# Mutating a nanobody against uroporphyrin-III C-methyltransferase

Target, uroporphyrin-III C-methyltransferase from Desulfovibrio: MDIILRRVYAHDVEPAGIRVLVDRLWPRGISKSAALWDVWLKDIAPSDNLRKWFAHDEAKWPEFKERYFAELDAAPAAVAQLQTILRQNQTVILLYAAKDTEMNNAAALRGYIEEKAREN

Starting binder, a 119-residue nanobody (VHH): EVQLVESGGGLVQPGGSLRLSCAASGFLLEIYIMSWVRQAPGKGLEWIGRINPGDYTTYNPSLKSLVTISRDNSKNTLYLQMNSLRAEDTATYYCARVLRRSDGGGDIWGQGTTVTVSS

Predicted complex (target, then binder):
Amino acid sequence: MDIILRRVYAHDVEPAGIRVLVDRLWPRGISKSAALWDVWLKDIAPSDNLRKWFAHDEAKWPEFKERYFAELDAAPAAVAQLQTILRQNQTVILLYAAKDTEMNNAAALRGYIEEKAREN
Amino acid sequence: EVQLVESGGGLVQPGGSLRLSCAASGFLLEIYIMSWVRQAPGKGLEWIGRINPGDYTTYNPSLKSLVTISRDNSKNTLYLQMNSLRAEDTATYYCARVLRRSDGGGDIWGQGTTVTVSS
């Protein structure tokens, strides 16, 4: 099973896979009638307080990951939904709106999932 | 196991209204795109509409004034409200979860529920 990260505003060719939006907020500029993702897992996203505190400040990235992982540990229903999607699909694309392609919530979420897989 | 089960079909008089239900199990309906489709006797499939994550609905323009799609997340159930029914609305009605870019299946269809509109 492959986990691909993709910015929702990306213009290049889309890979095949199930498309999962992992932001809490609907991305700006995307019509509500658009079918750009198959699944919206808004409850997997960082809390509003954590998102606002991080504000894409790269100096806060390690602490953001620690705090986000703690939020995920406390959100078993949302994590179980994602794990079901991962079990049922060979390729999962995590979609996000943030401009930073390396230090964003989707990247942190993939790291969380990969750590949980190694613990098994 | 993932499953969709439609219910609420039956015999109804012309001009009547009917609400169909689609109970989902094995997945959380509210996070997916869900669709209603129908097939009249001897005809092909006709798309009725869909509900996106975020609860935005899109309808077949020819049916838009006659149907409403909604869902009840607490019951994991999708609904189709139909009004002003006519004989041509006689069909088997299906709910479906259709994935856009899946790499190997993931489409799920119910068995359907039959609506007959007869005077």
């Amino acid at each position: 099973m492959d986990i691909i990260l993709r910015r929702v505003y990306a213009h290049d060719v889309e890979p095949a896979g199930i498309r999962v939006l992992v932001d809490r907020l609907w991305p700006r500029g995307i019509s509500k009638s658009a079918a750009l993702w198959d699944v919206w897992l808004k409850d997997i996203a960082p809390s509003d307080n954590l998102r606002k505190w991080f504000a894409h400040d790269e100096a806060k990235w390690p602490e953001f990951k620690e705090r986000y992982f703690a939020e995920l540990d406390a959100a078993p229903a949302a994590v179980a939904q994602l794990q079901t999607i991962l079990r049922q699909n060979q390729t999962v694309i995590l979609l996000y709106a943030a401009k930073d392609t390396e230090m964003n919530n989707a990247a942190a979420l993939r790291g969380y999932i990969e750590e949980k897989a190694r613990e098994n | 196991e993932v499953q969709l089960v439609e219910s609420g079909g039956g015999l109804v008089q012309p001009g009547g209204s009917l609400r169909l239900s689609c109970a989902a199990s094995g997945f959380l309906l509210e996070i997916y795109i869900m669709s209603w489709v129908r097939q009249a006797p001897g005809k092909g499939l006709e798309w009725i509409g869909r509900i996106n994550p975020g609860d935005y609905t899109t309808y077949n323009p020819s049916l838009k004034s006659l149907v409403t799609i909604s869902r009840d997340n607490s019951k994991n159930t999708l609904y189709l409200q139909m009004n002003s029914l006519r004989a041509e609305d006689t069909a088997t009605y299906y709910c479906a979860r259709v994935l856009r870019r899946s790499d190997g299946g993931g489409d799920i269809w119910g068995q359907g529920t039959t609506v007959t509109v007869s005077s």

The site centred on target residues K32 to L41, a mostly loop segment, and included I18 on a strand and Q81 on a helix. In the binder's CDR1, I31 and Y32 rested on target V39, and I31 formed a backbone hydrogen bond with target W40. CDR2 met target K32, S33 and W40, while CDR3 covered target I18, A35 and D38.

Residues are numbered sequentially along each chain, not by an antibody convention. All structures and binding effects described here were computed, and none was measured.

## Design 1: L28I+R101Y

Binder L28, in CDR1, lay against target Q81, while R101, in CDR3, only grazed target A16, G17, I18 and D38. Introducing L28I+R101Y was predicted to weaken binding, so the starting sequence remained the working design. No reliable pose emerged, and the loss could not be assigned to either mutation.

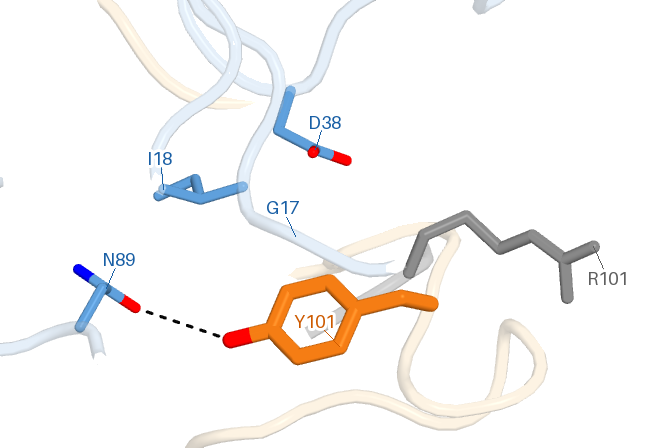
Binder R101Y near target G17, I18, D38 and N89, with the old side chain gray, the new one orange and target residues blue. Only one of the repeated predictions is pictured each time, with dashes for its possible hydrogen bonds; only those that persist from model to model count as bonds in the text.

## Design 2: L99A

Binder L99, in CDR3, sat against target I18 and D38. L99A came out behind the working design in the prediction and was dropped. Its placement was uncertain, but alanine was probably too short to fill the space beside those residues.

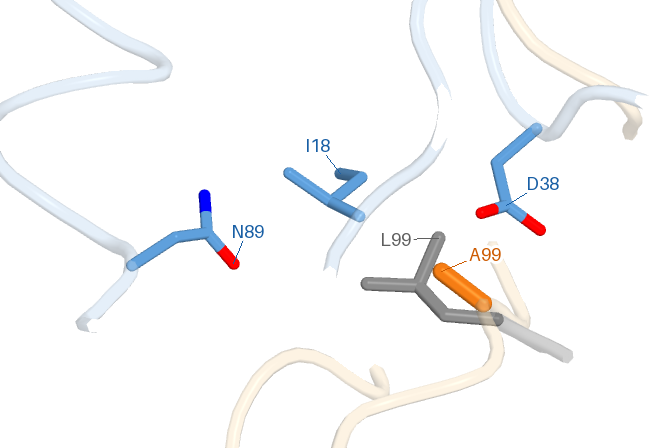
Binder L99A with target I18, D38 and N89.

## Design 3: G54E+T58Y

In the binder's CDR2, G54 brushed target W40 and T58 brushed target S33. For predicted binding, G54E+T58Y was strongly detrimental and was discarded. Both mutations added bulk and may have crowded the target loop, though there was no dependable structure to confirm this.

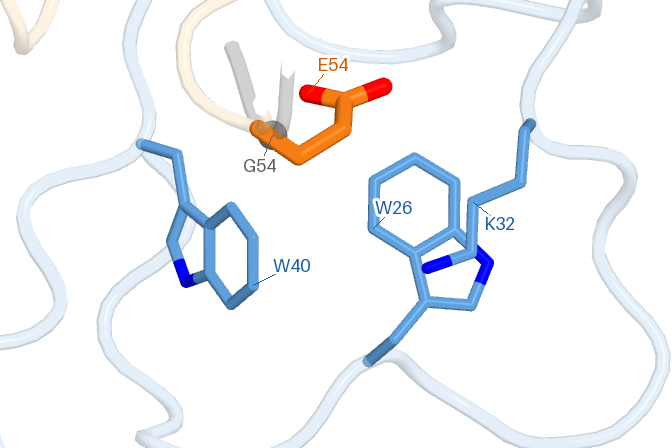
Binder G54E with target W26, K32 and W40.

## Design 4: L99E+R100T

Binder L99 contacted target I18 and D38, while R100 leaned on target A35 and hydrogen-bonded through its backbone to D38. The computed affinity with L99E+R100T trailed far behind that of the working design, which was kept. The complex could not be modelled with confidence. Repulsion between the new glutamate and target D38 was a plausible cause, although the threonine may also have contributed.

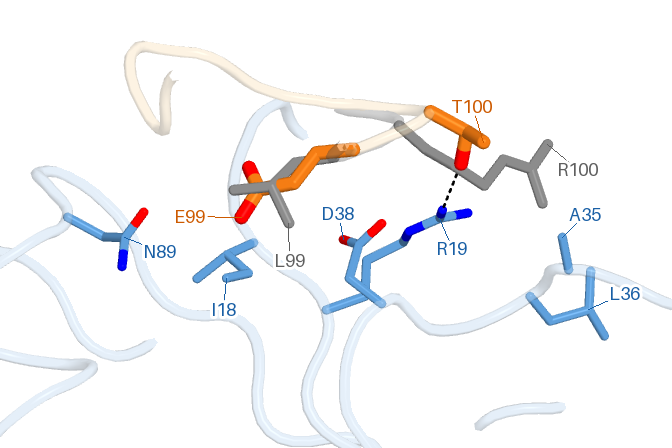
Binder L99E+R100T with target I18, R19, A35 and D38.

## Design 5: L28Q+R100L

Binder L28 touched target Q81, and R100 touched target A35 and D38. Compared with the working design, the binder carrying L28Q+R100L showed essentially no change in predicted affinity and was not adopted.

Q28 scarcely reached target Q81, and L100 kept the contact with target A35 but lacked the hydrogen bond to D38. Binder P53 gained packing against target V39, and binder R101 formed a salt bridge with target E14 while nearing the similarly charged R19. These gains and losses may have cancelled.

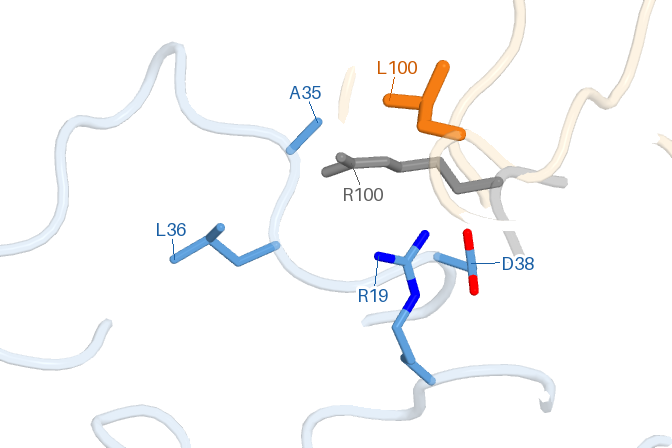
Binder R100L with target R19, A35, L36 and D38.

## Design 6: L28D+R100P

The same binder positions changed again, L28 beside target Q81 and R100 beside target A35 and D38. Given L28D+R100P, predicted binding rose, and this became the working design.

D28 hydrogen-bonded to target Q81. P100, which has no backbone NH to donate, lost the bond to target D38 and only skimmed that residue and R19. Binder R101 gained a salt bridge with target E14 and packing against R19. The aspartate may have suited the glutamine's amide, and the proline may have stiffened CDR3, but their effects were not separated.

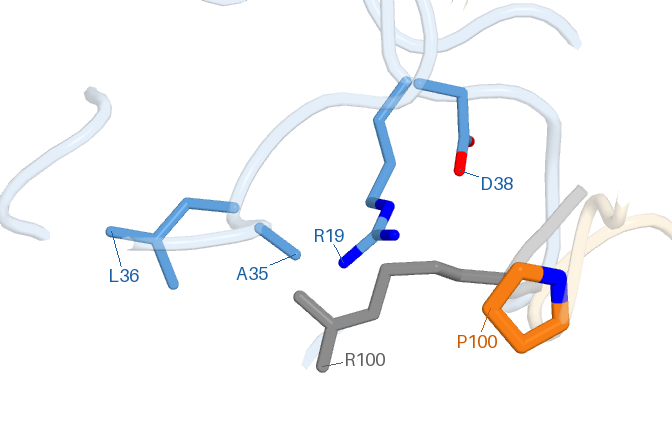
Binder R100P with target R19, A35, L36 and D38.

## Design 7: L29I+L99R

Binder L29 had no lasting contact with the target, and L99 lay against target I18 and D38. With L29I+L99R introduced, binding was predicted to improve, and both mutations were carried forward.

I29 also stayed clear of the target. R99 kept the packing against target D38, added a salt bridge to it, and hydrogen-bonded to the backbone of target G17. Binder P100 settled onto target A35 and D38. These gains apparently outweighed the like charges brought together, binder R99 near target R19 and binder E30 near target D43.

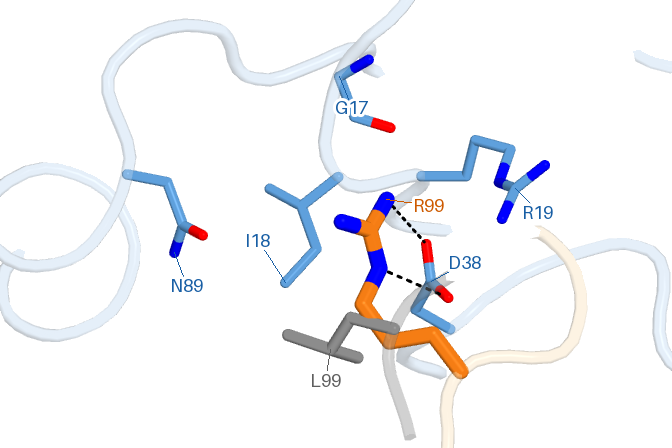
Binder L99R with target G17, I18, R19 and D38.

## Design 8: R101L

Binder R101 now had a salt bridge with target E14, a hydrogen bond to the backbone of P15, and packing against R19 despite their shared charge. R101L was predicted to fall far behind the working design and was rejected.

L101 made only a glancing contact with target R19, and binder P100 lost its packing against target D38. Leucine could replace neither polar interaction, which probably cost more than any relief of charge repulsion returned.

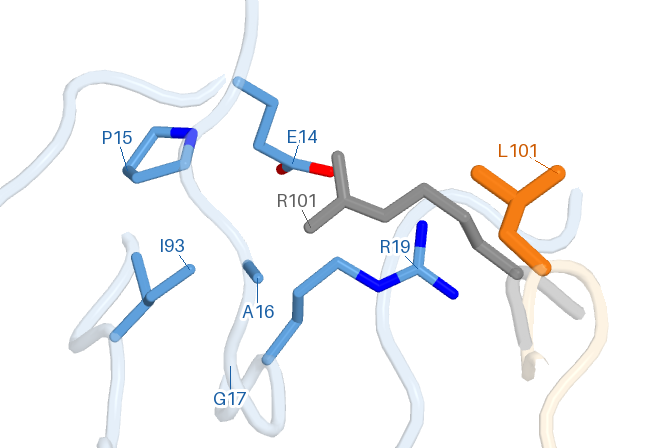
Binder R101L with target E14, P15 and R19.

## Design 9: R99Q+R101Q

Binder R99 formed a salt bridge with target D38, as R101 did with target E14. In modelled binding, R99Q+R101Q was detrimental, so both arginines stayed.

Q99 rested on target I18 and D38, while Q101 lay against target R19 and made a backbone-to-backbone hydrogen bond with G17. Binder I33 gained contact with target D38, but binder P100 lost its packing on target A35 and D38. Neutral polar side chains seemed unable to make up for the salt bridges.

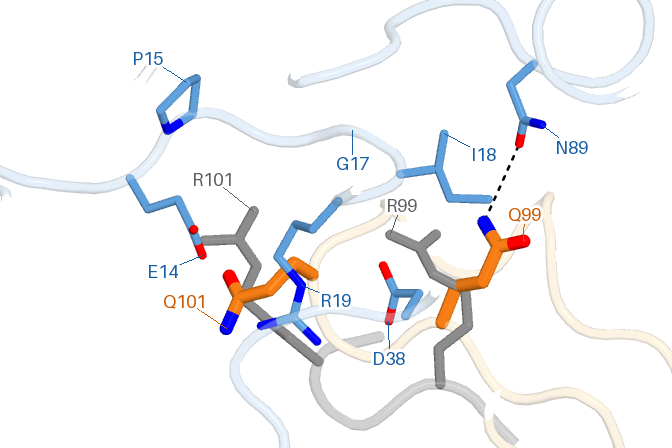
Binder R99Q+R101Q with target E14, G17, I18, R19 and D38.

## Design 10: R50L+R99P

Binder R50, in CDR2, hydrogen-bonded to the backbone of target S33, and R99 engaged target G17 and D38. The affinity expected from R50L+R99P trailed that of the working design by a wide margin, and the pair was set aside.

Neither new residue kept a stable contact with the target. Binder I33 picked up target D38, but binder I31 lost its packing on target Q81, as P100 did on target A35. Removing polar anchors from both loops probably explained the loss, and proline may also have distorted CDR3.

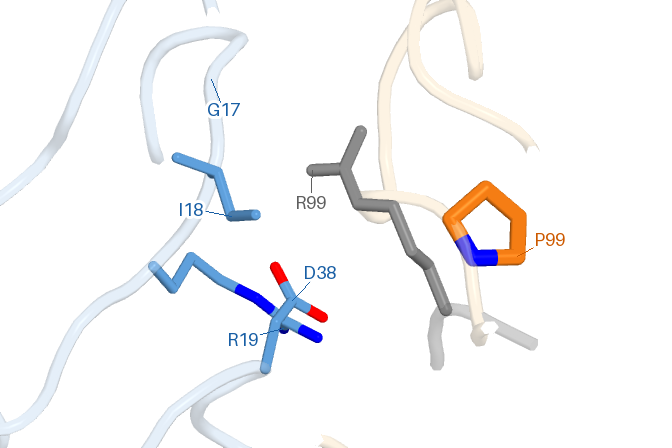
Binder R99P with target G17, I18, R19 and D38.

## Design 11: G26Y

Binder G26, in CDR1, hydrogen-bonded through its backbone to target Q88. Relative to the working design, G26Y showed about the same predicted affinity and was not retained.

Y26 kept that bond, while binder N52 lost one to the backbone of target A34. The ring found no contact of its own, suggesting that this position contributed mainly through its backbone.

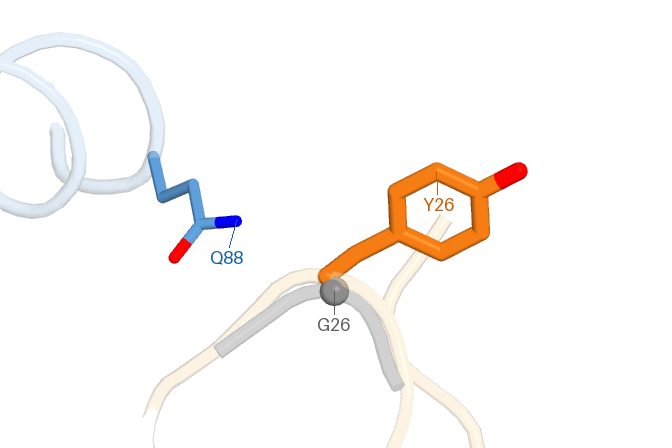
Binder G26Y with target Q88.

## Design 12: R99N

Binder R99 spanned the backbone of target G17 and the carboxylate of D38. With R99N, computed binding dropped, and the working design stood.

N99 hardly reached target I18 and D38, and binder P100 lost its packing against D38. Asparagine was probably too short, as well as uncharged, to do the arginine's work.

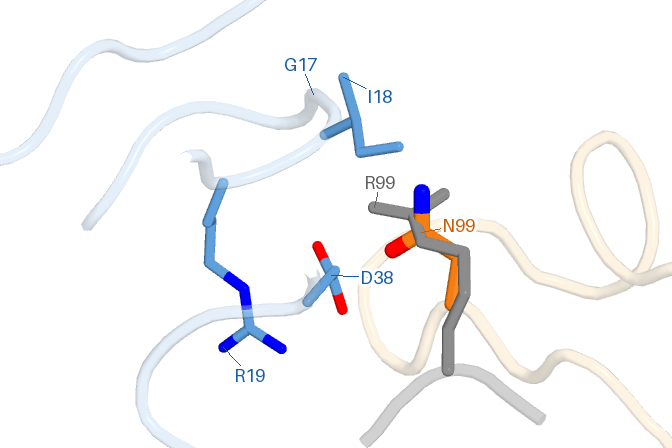
Binder R99N with target G17, I18, R19 and D38.

## Design 13: D28T+P100G

Binder D28 hydrogen-bonded to target Q81, and P100 sat on target A35 and D38. Introducing D28T+P100G was predicted to weaken binding greatly, and neither mutation was kept.

T28 only brushed target Q81. G100 recovered the backbone hydrogen bond to target D38 but lacked proline's packing. Binder R99 traded its bond to target G17 for one to N89 and contact with I18, and binder N52 lost its bond to target A34. A more flexible CDR3, the weaker contact with Q81, or both could have been responsible.

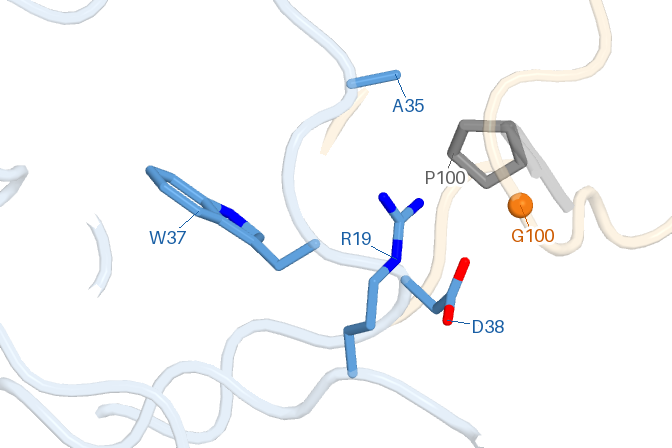
Binder P100G with target R19, A35, W37 and D38.

## Design 14: R99L

R99L replaced the binder arginine that engaged target G17 and D38 with the original leucine, leaving I29 in place. It came out behind the working design in predicted binding and was dropped.

L99 lay against target I18 and D38 without the salt bridge or hydrogen bond. Binder P100 lost its packing, although R101 gained a backbone bond to target G17. This reversion isolated position 99 and suggested that arginine had supplied much of the gain from L29I+L99R.

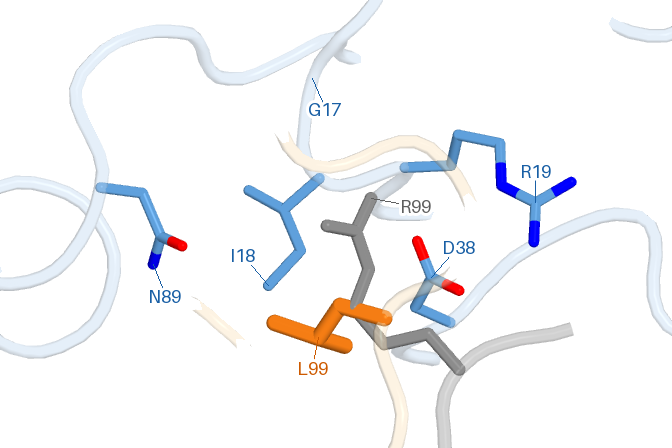
Binder R99L with target G17, I18, R19 and D38.

## Design 15: P53Q

Binder P53, in CDR2, rested against target W40. As far as predicted binding went, P53Q was strongly beneficial, and it joined the working design.

Q53 preserved the packing on target W40 and added hydrogen bonds to the backbone of target W37 and D38. Its amide probably satisfied backbone groups that proline could not. Binder E30 also moved away from the like charge of target D43. The gain came despite losing the bond from binder G26 to target Q88 and the packing of binder I31 on target Q81.

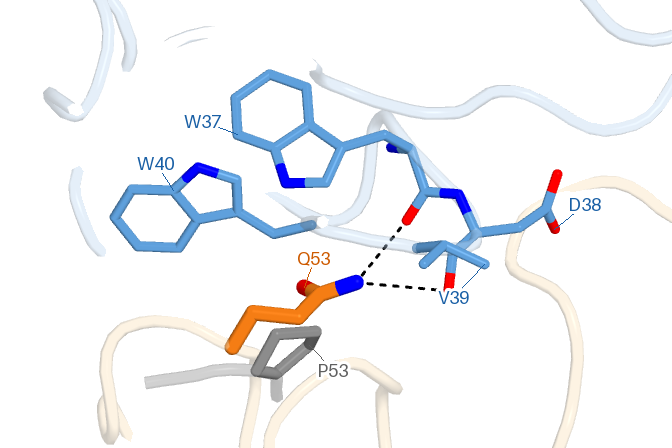
Binder P53Q with target W37, D38, V39 and W40.

## Design 16: R99I+P100Y

Binder R99 contacted target G17, I18 and D38, and P100 lay on target A35 and D38. The modelled affinity with R99I+P100Y fell short of that of the working design, which stayed unchanged.

I99 retained only packing against target D38. Y100 touched target A35 and restored the backbone hydrogen bond to D38. Losing the arginine's polar contacts was the likely cause, in line with R99N and R99L, although the tyrosine's own effect remained unknown.

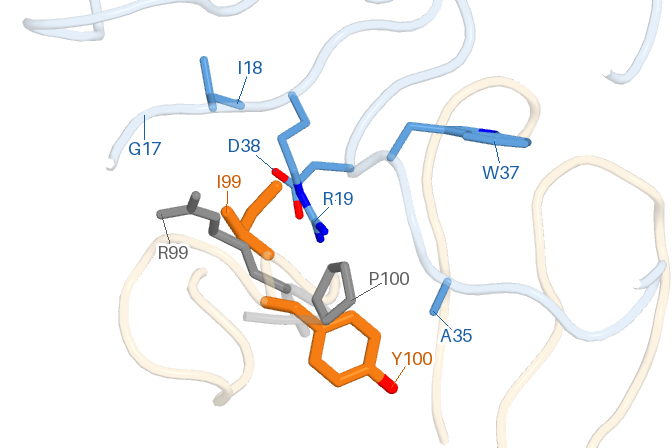
Binder R99I+P100Y with target G17, I18, A35 and D38.

## Final design: L28D+L29I+P53Q+L99R+R100P

The best design, predicted to bind far better than the starting nanobody: EVQLVESGGGLVQPGGSLRLSCAASGFDIEIYIMSWVRQAPGKGLEWIGRINQGDYTTYNPSLKSLVTISRDNSKNTLYLQMNSLRAEDTATYYCARVRPRSDGGGDIWGQGTTVTVSS

Its interface was modelled with confidence. Binder R101 now lay along target R19 and made a backbone hydrogen bond to it, without the earlier salt bridge to E14. Binder D103 formed a salt bridge with target R19, touched A16 and hydrogen-bonded to the backbone of G17.

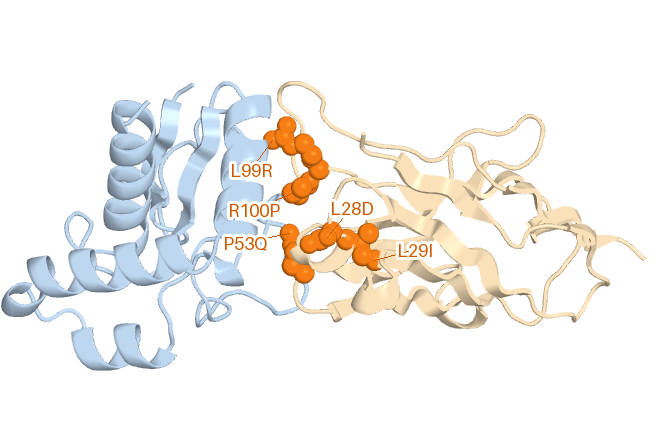
The whole final complex, with the target pale blue, the binder pale orange and the side chains that differ from the start as orange spheres.

## What the predictions favored against this target

The predictions favored side chains that combined packing with hydrogen bonds to the target's loop backbone. The clearest cases were binder Q53, beside target W37, D38 and W40, and binder R99, which reached target G17 while pairing with the charge of D38. Arginine was also strongly preferred over leucine at binder position 101. Binder D28, facing target Q81, and P100, over target A35 and D38, were favored as a pair. Binder I31, Y32, R50, N52, Y56 and D103 supplied supporting contacts, though none was tested alone.

The changes to avoid, on these predictions, were shorter uncharged residues at binder position 99 and leucine at 101. Glutamate at 99, glycine at 100, leucine at 50 and added bulk at 54 and 58 also warranted caution, but each appeared only in a double mutant. Restoring the backbone hydrogen bond from binder position 100 to target D38 did not rescue designs that gave up side-chain contacts.